The binder covers a patch of prefoldin subunit 4, from a flowering plant (Magnoliopsida), where a helix rich in acidic residues lies beside a pair of β-strands. The patch offers negative charge along the helix, backbone hydrogen-bonding groups along a strand edge, and nonpolar side chains on and between these elements. The binder is a nanobody of 125 residues.

Target sequence: MQQGGGSESEVTWEDQQNINKFSRLNNRFHELEDEIRTAKETNDNLEDASNELILSDDDVIRFQIGEVFAHIPKEEVEGRLEQMKEENVEHLKKLEEEKDSIVAQMAELKKILYGKFKDSINLEDD

Starting nanobody: QVQLVESGGGLVQAGGSLRLSCAASGRTDSIRIMGWFRQAPGKEREFVAAIRLLLGITYYADSVKGRFTISRDNAKNTVYLQMNSLKPEDTAVYYCAAREYRGTGVGSRSEYDYWGQGTQVTVSS

Folding the sequences together gives this model.
Amino acid sequence: MQQGGGSESEVTWEDQQNINKFSRLNNRFHELEDEIRTAKETNDNLEDASNELILSDDDVIRFQIGEVFAHIPKEEVEGRLEQMKEENVEHLKKLEEEKDSIVAQMAELKKILYGKFKDSINLEDD
Amino acid sequence: QVQLVESGGGLVQAGGSLRLSCAASGRTDSIRIMGWFRQAPGKEREFVAAIRLLLGITYYADSVKGRFTISRDNAKNTVYLQMNSLKPEDTAVYYCAAREYRGTGVGSRSEYDYWGQGTQVTVSS
Repeated sequence: MQQGGGSESEVTWEDQQNINKFSRLNNRFHELEDEIRTAKETNDNLEDASNELILSDDDVIRFQIGEVFAHIPKEEVEGRLEQMKEENVEHLKKLEEEKDSIVAQMAELKKILYGKFKDSINLEDD
Repeated sequence: QVQLVESGGGLVQAGGSLRLSCAASGRTDSIRIMGWFRQAPGKEREFVAAIRLLLGITYYADSVKGRFTISRDNAKNTVYLQMNSLKPEDTAVYYCAAREYRGTGVGSRSEYDYWGQGTQVTVSS
């Protein structure tokens, strides 16, 4: 029996679930690429701020956090910046781990879907 | 490719307040630091305040500390200068400036890549 429209020919519910999961993973992968880029930029900014702080003559630094301002001793700002660097490095590590997990899951789904559908499906991102 | 537009200048009595705004447009994703400079008649353009856009760390000239506050709204690509307790000595053209370099020299006007047209602030006695 011949079917028209989309990939309905011989597509099971399980196949559709695998295709949907691949799509969700691919979307999350691209979101992660953006988040990783942002986290790396944050590291650069923290380093730049730390360098500028070393050159500052001020004993107290004014710091905007959302809509709130704080007046913080220079030494405490230095400590806070170092803590933010450590937290951001840990955040980046978690993002990279999630990315690696997603890549592995997508690779497994590619094996299943290419194995069943061969040339009738394209899962390559480009 | 970045355009800066200041607003909020005007005439105000000594002791009064004004809030300046600077909206950035164009390729703003490369901007890392924005700030305010001012130029009084017969004087060179001098640093007033700056803010690092990602982290919100602020810097001020000694002459304005405690009276002026720089802030930002990254969603609007806009920075503000809240000027309180204004003095006749604050009379100047206020210029918004922006730079892509994220490093040191926040108060050095030569490090800023883009400049607005300026807005006049006049403080009467």

Residues are numbered sequentially along each chain, without an antibody numbering scheme. All structures here are computer models, and every effect on binding is predicted from them rather than measured.

In the starting model, the nanobody's second hypervariable loop, CDR2, runs along the target strand, with binder Gly56 and Thr58 pairing backbone to backbone with target Gln64 and Arg62. Binder Leu54 and Leu55 reach the helix, CDR3 lies over its acidic stretch from target Asp44 to Glu52, and framework residues rest on target Arg62 and Phe69. Each step makes one edit to the parent sequence, meaning the best design so far, and is judged against it.

## Step 1: G56N

In terms of predicted binding, G56N is a setback from the parent sequence. Binder Gly56 hydrogen-bonds to the backbone of target Gln64. Asparagine has the same backbone groups, yet the variant cannot be placed reliably on the target. Glycine may allow a loop shape or close approach that a side chain makes harder. The edit is dropped.

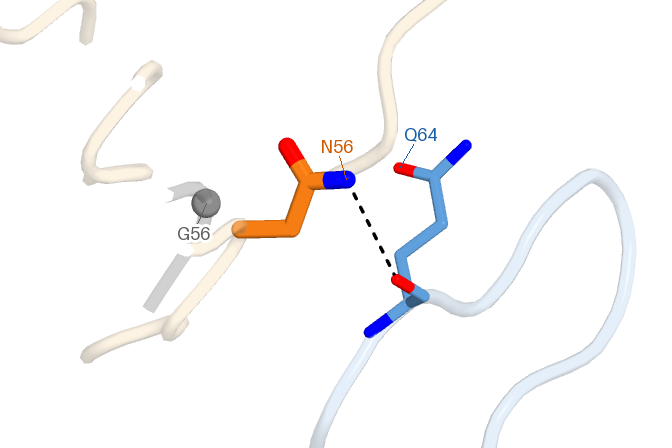
G56N beside target Gln64, with the old side chain in gray, the new one in orange and the target's residues in blue. Each close-up shows one of several predicted models, with close polar atoms joined by dashes; the discussion ignores those that don't recur across predictions.

## Step 2: G56H

G56H is predicted to render the binder less potent at binding the target. A bulky ring now occupies the CDR2 position paired with target Gln64, and the model gives no trustworthy arrangement of the complex. As with asparagine, losing glycine's compactness or flexibility is a plausible cause, and the parent sequence keeps Gly56.

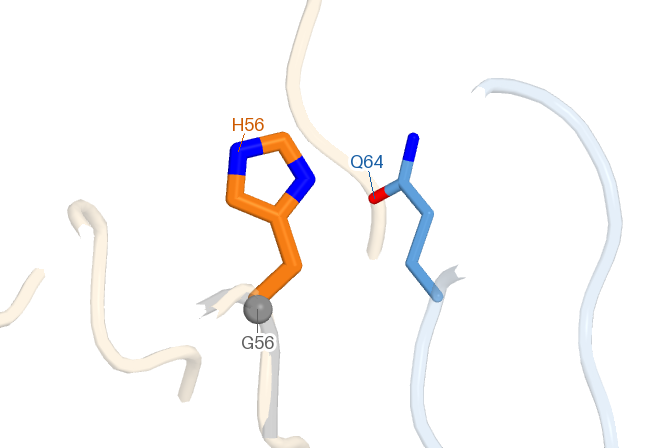
G56H shown with target Gln64.

## Step 3: R102D

With R102D, the binder is expected to grip the target worse. Arg102 in CDR3 lies against target Asp44 and Asp48 and forms salt bridges with them. Aspartate reverses the charge, presumably turning attraction to the acidic helix into repulsion, although the variant's own contacts are uncertain. Arginine stays.

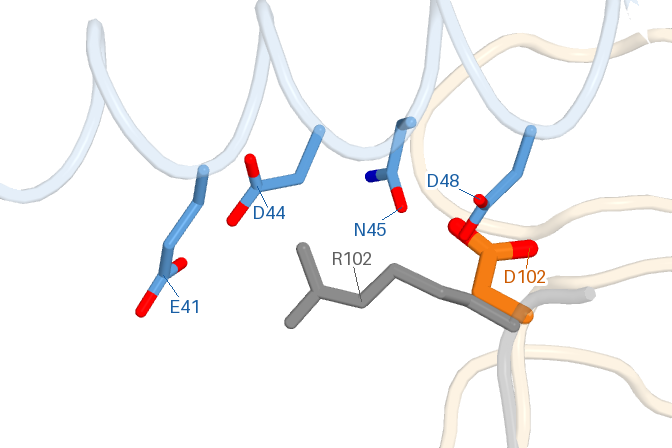
R102D laid onto the earlier design's pose, with target Glu41, Asp44, Asn45 and Asp48.

## Step 4: T58F

T58F is computed to be unfavorable for binding. Besides pairing with the strand, binder Thr58 makes a side-chain hydrogen bond to the backbone of target Arg62. Phenylalanine lacks the hydroxyl, and its rigid ring may fit poorly against the strand. The variant has no well-defined binding mode and is set aside.

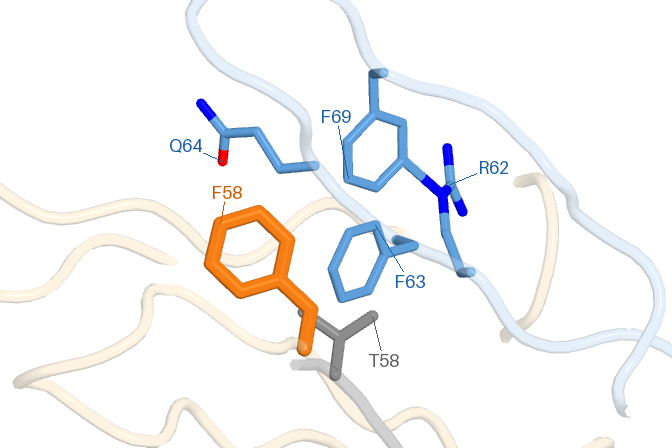
T58F among target Arg62, Phe63, Gln64 and Phe69.

## Step 5: G56K

For modelled binding, G56K is a move backward from the parent sequence. A long, charged side chain replaces the binder's glycine opposite target Gln64, and the complex is too uncertain to show whether the backbone bond survives. A flexible side chain seems no remedy here, so the edit is discarded.

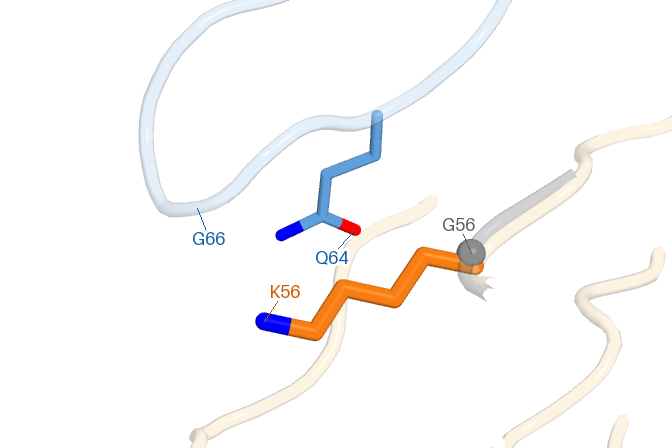
G56K superimposed on the earlier design's pose, near target Gln64 and Gly66.

## Step 6: V106K

The prediction is that V106K leaves the nanobody a weaker binder. Val106 in CDR3 rests against target Glu52. Lysine could in principle pair with that carboxylate, but no dependable placement emerges. Opposite charges need suitable geometry, and compact valine may simply fit this spot better. Valine is retained.

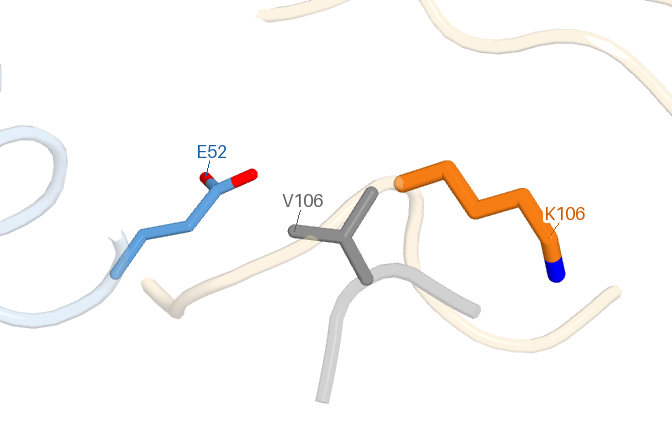
V106K next to target Glu52.

## Step 7: T58S

With T58S, the binder's predicted hold on the target loosens. Serine keeps a hydroxyl like the one binder Thr58 offers to the backbone of target Arg62, but gives up a methyl group. The variant's contacts are unresolved, though the result suggests that some nonpolar bulk is useful here. The parent sequence is unchanged.

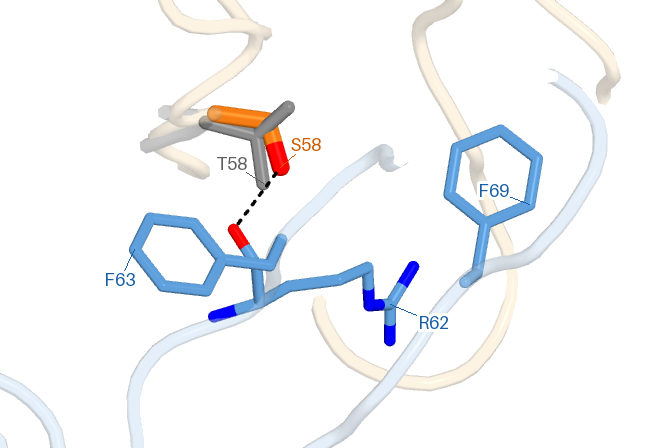
T58S with target Arg62, Phe63 and Phe69.

## Step 8: T104S

T104S is unfavorable for binding in the model. Thr104 in CDR3 nestles against target Asn51, Glu52 and Leu55, whereas the serine variant finds no convincing position. The missing methyl group probably helps cover this part of the helix, including the nonpolar leucine. Threonine remains.

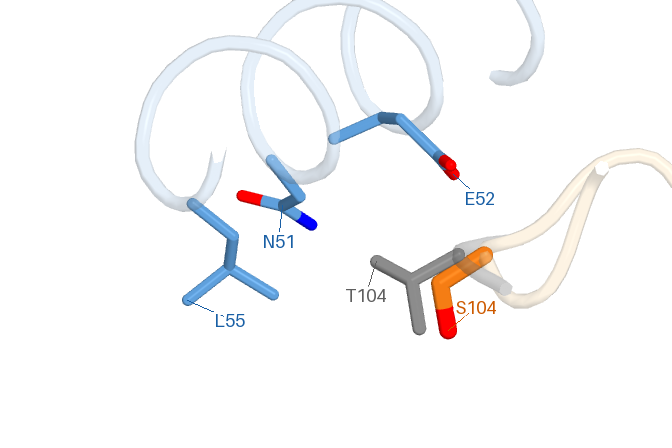
T104S facing target Asn51, Glu52 and Leu55.

## Step 9: T58L

In terms of predicted binding, T58L is an improvement over the parent sequence. Binder Leu58 keeps the backbone pairing with target Arg62 and trades threonine's side-chain hydrogen bond for packing against target Arg62, Phe63, Gln64 and Phe69. Elsewhere, binder Arg52 loses contact with target Ala49, and binder Leu54 with target Thr42.

Taken with serine and phenylalanine, this suggests a site that rewards nonpolar bulk of a particular shape: leucine appears large enough to cover the surface and more adaptable than an aromatic ring. T58L is carried forward.

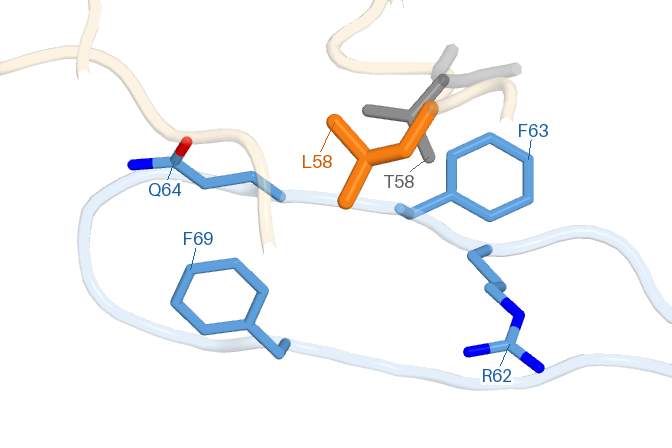
T58L against target Arg62, Phe63, Gln64 and Phe69.

## Step 10: G103L

G103L is expected to leave the binder about as potent as the parent sequence, which now contains Leu58. Gly103 in CDR3 only grazes target Asp48 and Glu52, and leucine merely brushes Asp48. Binder Arg52 regains target Ala49, while binder Thr104 loses its packing with target Glu52. The added bulk seems to find little to cover, and the edit is not adopted.

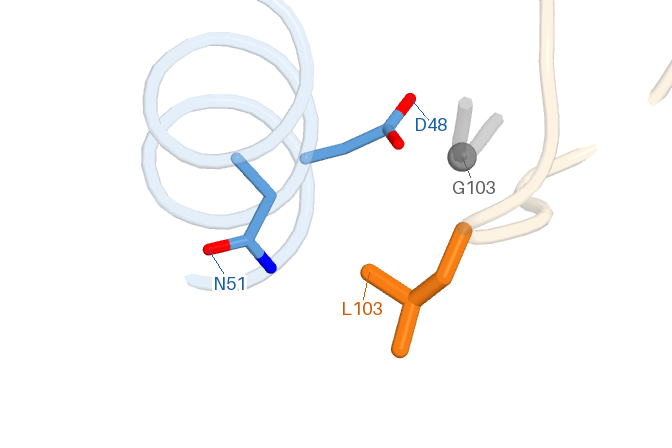
G103L near target Asp48 and Asn51.

## Step 11: I57R

With I57R, the binder is predicted to grip the target far worse. Binder Ile57 sits against target Phe63, between the CDR2 residues that pair with the strand. The arginine variant cannot be positioned with confidence. A likely explanation is that a charged group is costly to bury where isoleucine makes a nonpolar contact. Isoleucine is kept.

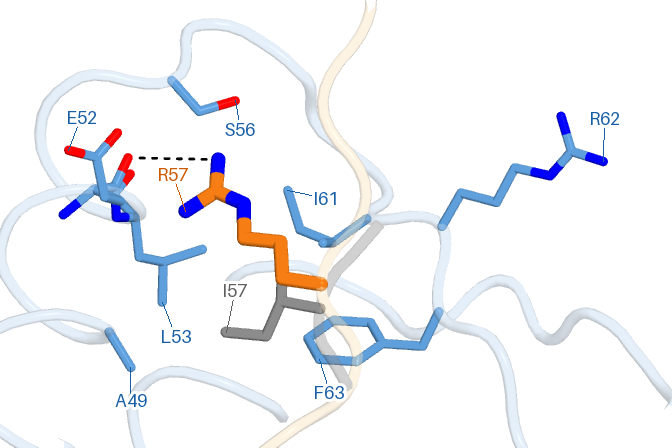
I57R amid target Ala49, Glu52, Leu53, Ser56, Ile61, Arg62 and Phe63.

## Step 12: G56T

G56T is computed to be strongly unfavorable for binding. The parent sequence pairs its Gly56 with target Gln64, while the variant yields no reliable complex. Threonine branches close to the backbone and restricts its conformation, which may be especially awkward at a position that seems to prefer no side chain. The edit is rejected.

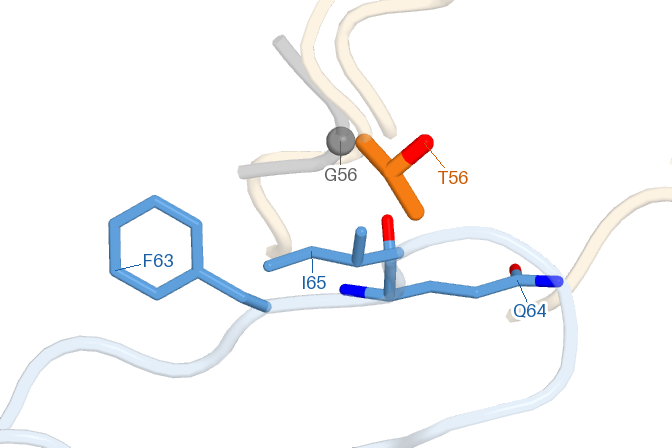
G56T overlaid on the earlier design's pose, with target Phe63, Gln64 and Ile65.

## Step 13: G56K with Leu58 present

In terms of modelled binding, G56K is again a setback, now from a parent sequence carrying Leu58. This time the contacts can be read: binder Lys56 preserves the backbone bond to target Gln64 and also leans on that residue, while binder Arg102 loses a contact with target Asn45.

An added local contact therefore need not improve the whole interface. Strain in the loop could contribute, though the contacts do not establish it. Glycine stays.

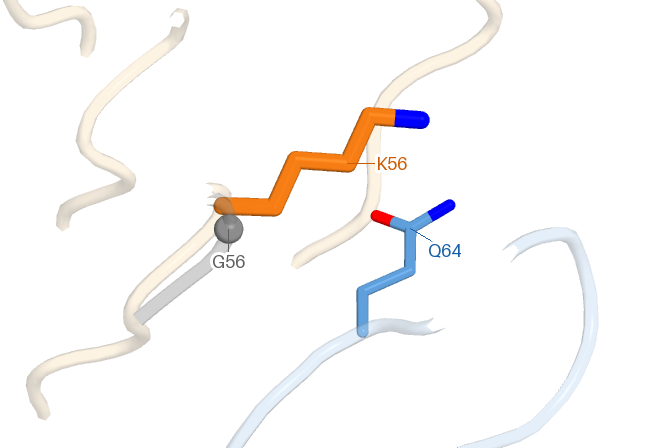
G56K alongside target Gln64.

## Step 14: L55R

L55R is predicted to make the binder much less potent at binding the target. Leu55 in CDR2 touches target Leu46, and with arginine the binding mode becomes uncertain. Although the helix is acidic overall, this side of it is nonpolar and probably offers a positive charge little compensation for leaving water. Leucine is retained.

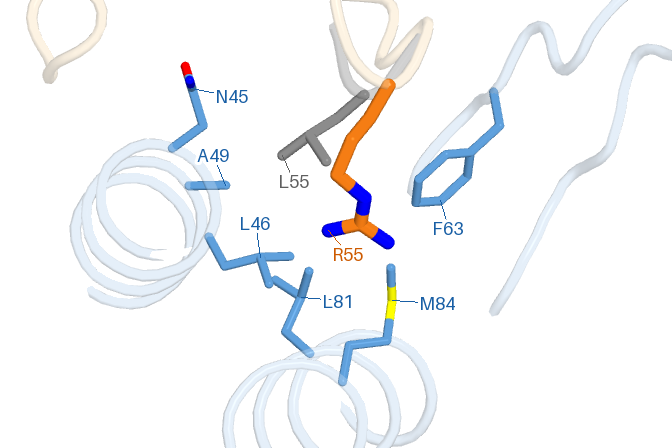
L55R placed on the earlier design's pose, with target Asn45, Leu46, Ala49, Phe63, Leu81 and Met84.

## Step 15: L54F

With L54F, the binder is expected to grip the target far better. In the parent sequence, Leu54 contacts only target Asn45, whereas phenylalanine spreads across target Thr42, Asn45 and Leu46. Neighboring binder Leu55 shifts from target Leu46 to Met84, and binder Val106 gains packing against target Glu52.

The broad ring appears to cover a full turn of the helix while letting its neighbor reach another nonpolar partner. L54F joins T58L in the parent sequence.

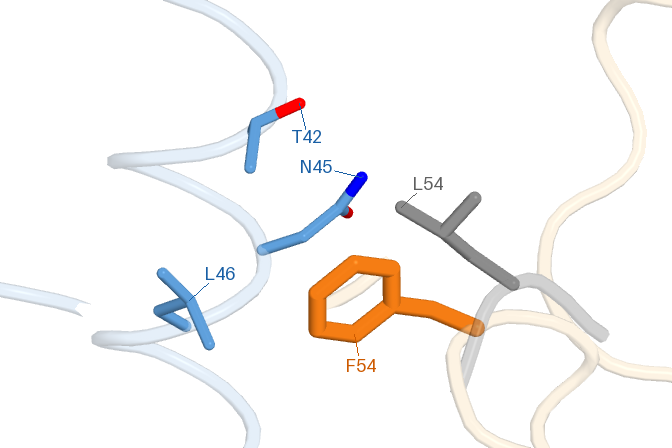
L54F beside target Thr42, Asn45 and Leu46.

## Step 16: R32K

R32K is roughly neutral for predicted binding. In the current parent sequence, Arg32 in CDR1 forms a salt bridge with target Glu41. Lysine makes no persistent contact, so either that bridge contributes little or a positive charge near the acidic helix is enough. The parent sequence keeps arginine.

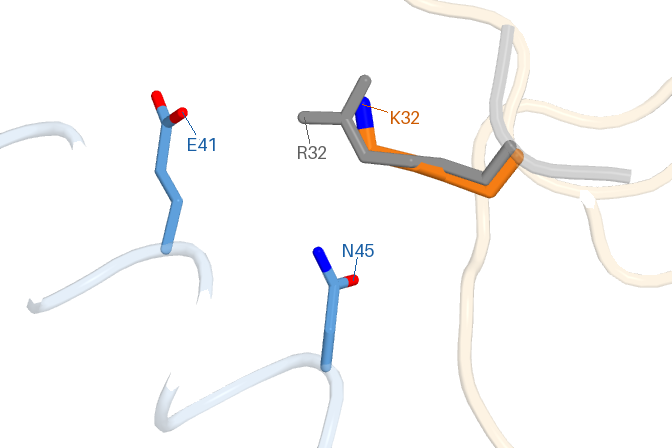
R32K with target Glu41 and Asn45.

## Step 17: E100D

In terms of computed binding, E100D is an advance on the parent sequence. Neither glutamate nor aspartate at this CDR3 position stays in contact with the target, so the effect seems indirect. Binder Arg32 gains a hydrogen bond to target Asn45, binder Arg52 settles against target Asp48, and the backbone of binder Gly103 hydrogen-bonds to that same aspartate. Binder Arg102 loses its packing with target Asn45.

The shorter side chain may let the surrounding loops sit differently on the helix. E100D is carried forward.

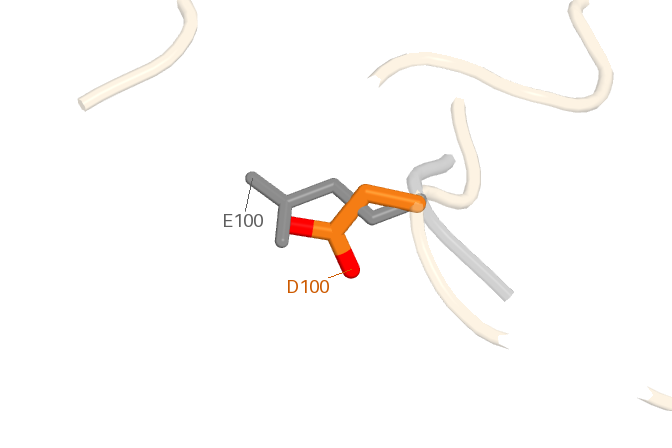
E100D, with no target residue close enough to be drawn.

## Step 18: L58E

L58E is expected to render the binder less potent than the parent sequence. Like leucine, binder Glu58 pairs with the backbone of target Arg62 and lies against target Arg62, Phe63 and Phe69. It adds a salt bridge to that arginine and replaces packing against target Gln64 with a hydrogen bond to its backbone. Meanwhile, binder Arg32 loses its salt bridge with target Glu41.

The new polar bonds may not repay the cost of stripping water from a carboxylate beside aromatic rings. Leucine stays.

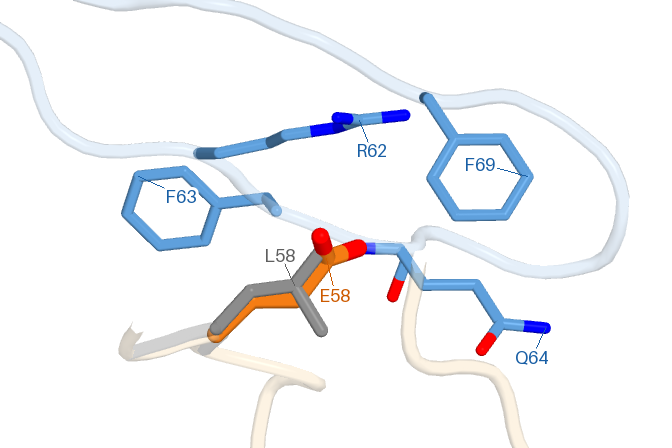
L58E among target Arg62, Phe63, Gln64 and Phe69.

## What this target wants from a binder

The best design carries L54F, T58L and E100D. It is predicted to bind far better than the starting nanobody, and its interface is modelled with confidence.

Final nanobody: QVQLVESGGGLVQAGGSLRLSCAASGRTDSIRIMGWFRQAPGKEREFVAAIRLFLGILYYADSVKGRFTISRDNAKNTVYLQMNSLKPEDTAVYYCAARDYRGTGVGSRSEYDYWGQGTQVTVSS

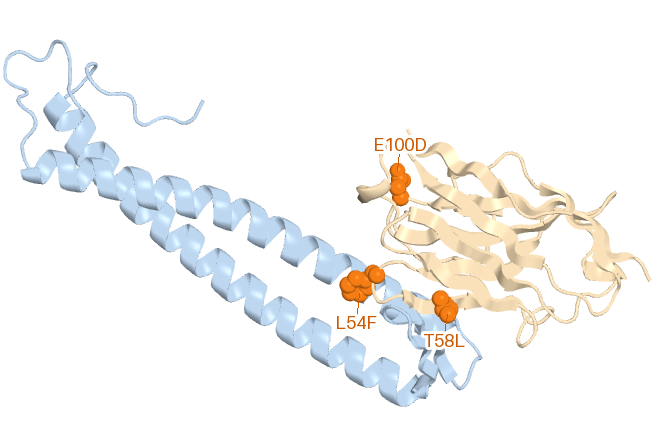
The whole final complex, with the target in pale blue, the binder in pale orange and the side chains changed by L54F, T58L and E100D as orange spheres.

The predictions favor a CDR2 that pairs with the target strand and presents nonpolar side chains around that pairing. In the binder, this means an aromatic Phe54 on the helix, Leu55 toward target Met84, Ile57 on target Phe63, and Leu58 across the strand surface by target Phe69. Binder position 56 does best as glycine, ahead of asparagine, histidine, lysine and threonine.

Along the acidic helix, the models favor binder Arg102 opposite target Asp44 and Asp48, with compact, branched Thr104 and Val106 of the binder near target Glu52. Aspartate is preferred to glutamate at binder position 100, apparently through its effect on other residues. Lysine at binder position 32 and leucine at 103 are tolerated without gain.

The choices to avoid in the binder, according to these predictions, are a side chain at 56, arginine at 55 or 57, an acid at 102, serine at 104, lysine at 106, and serine, phenylalanine or glutamate at 58. Despite the target's negative charge, the predictions favor keeping positive charge where it already meets the acidic helix and covering the neighboring surface with well-fitting nonpolar side chains.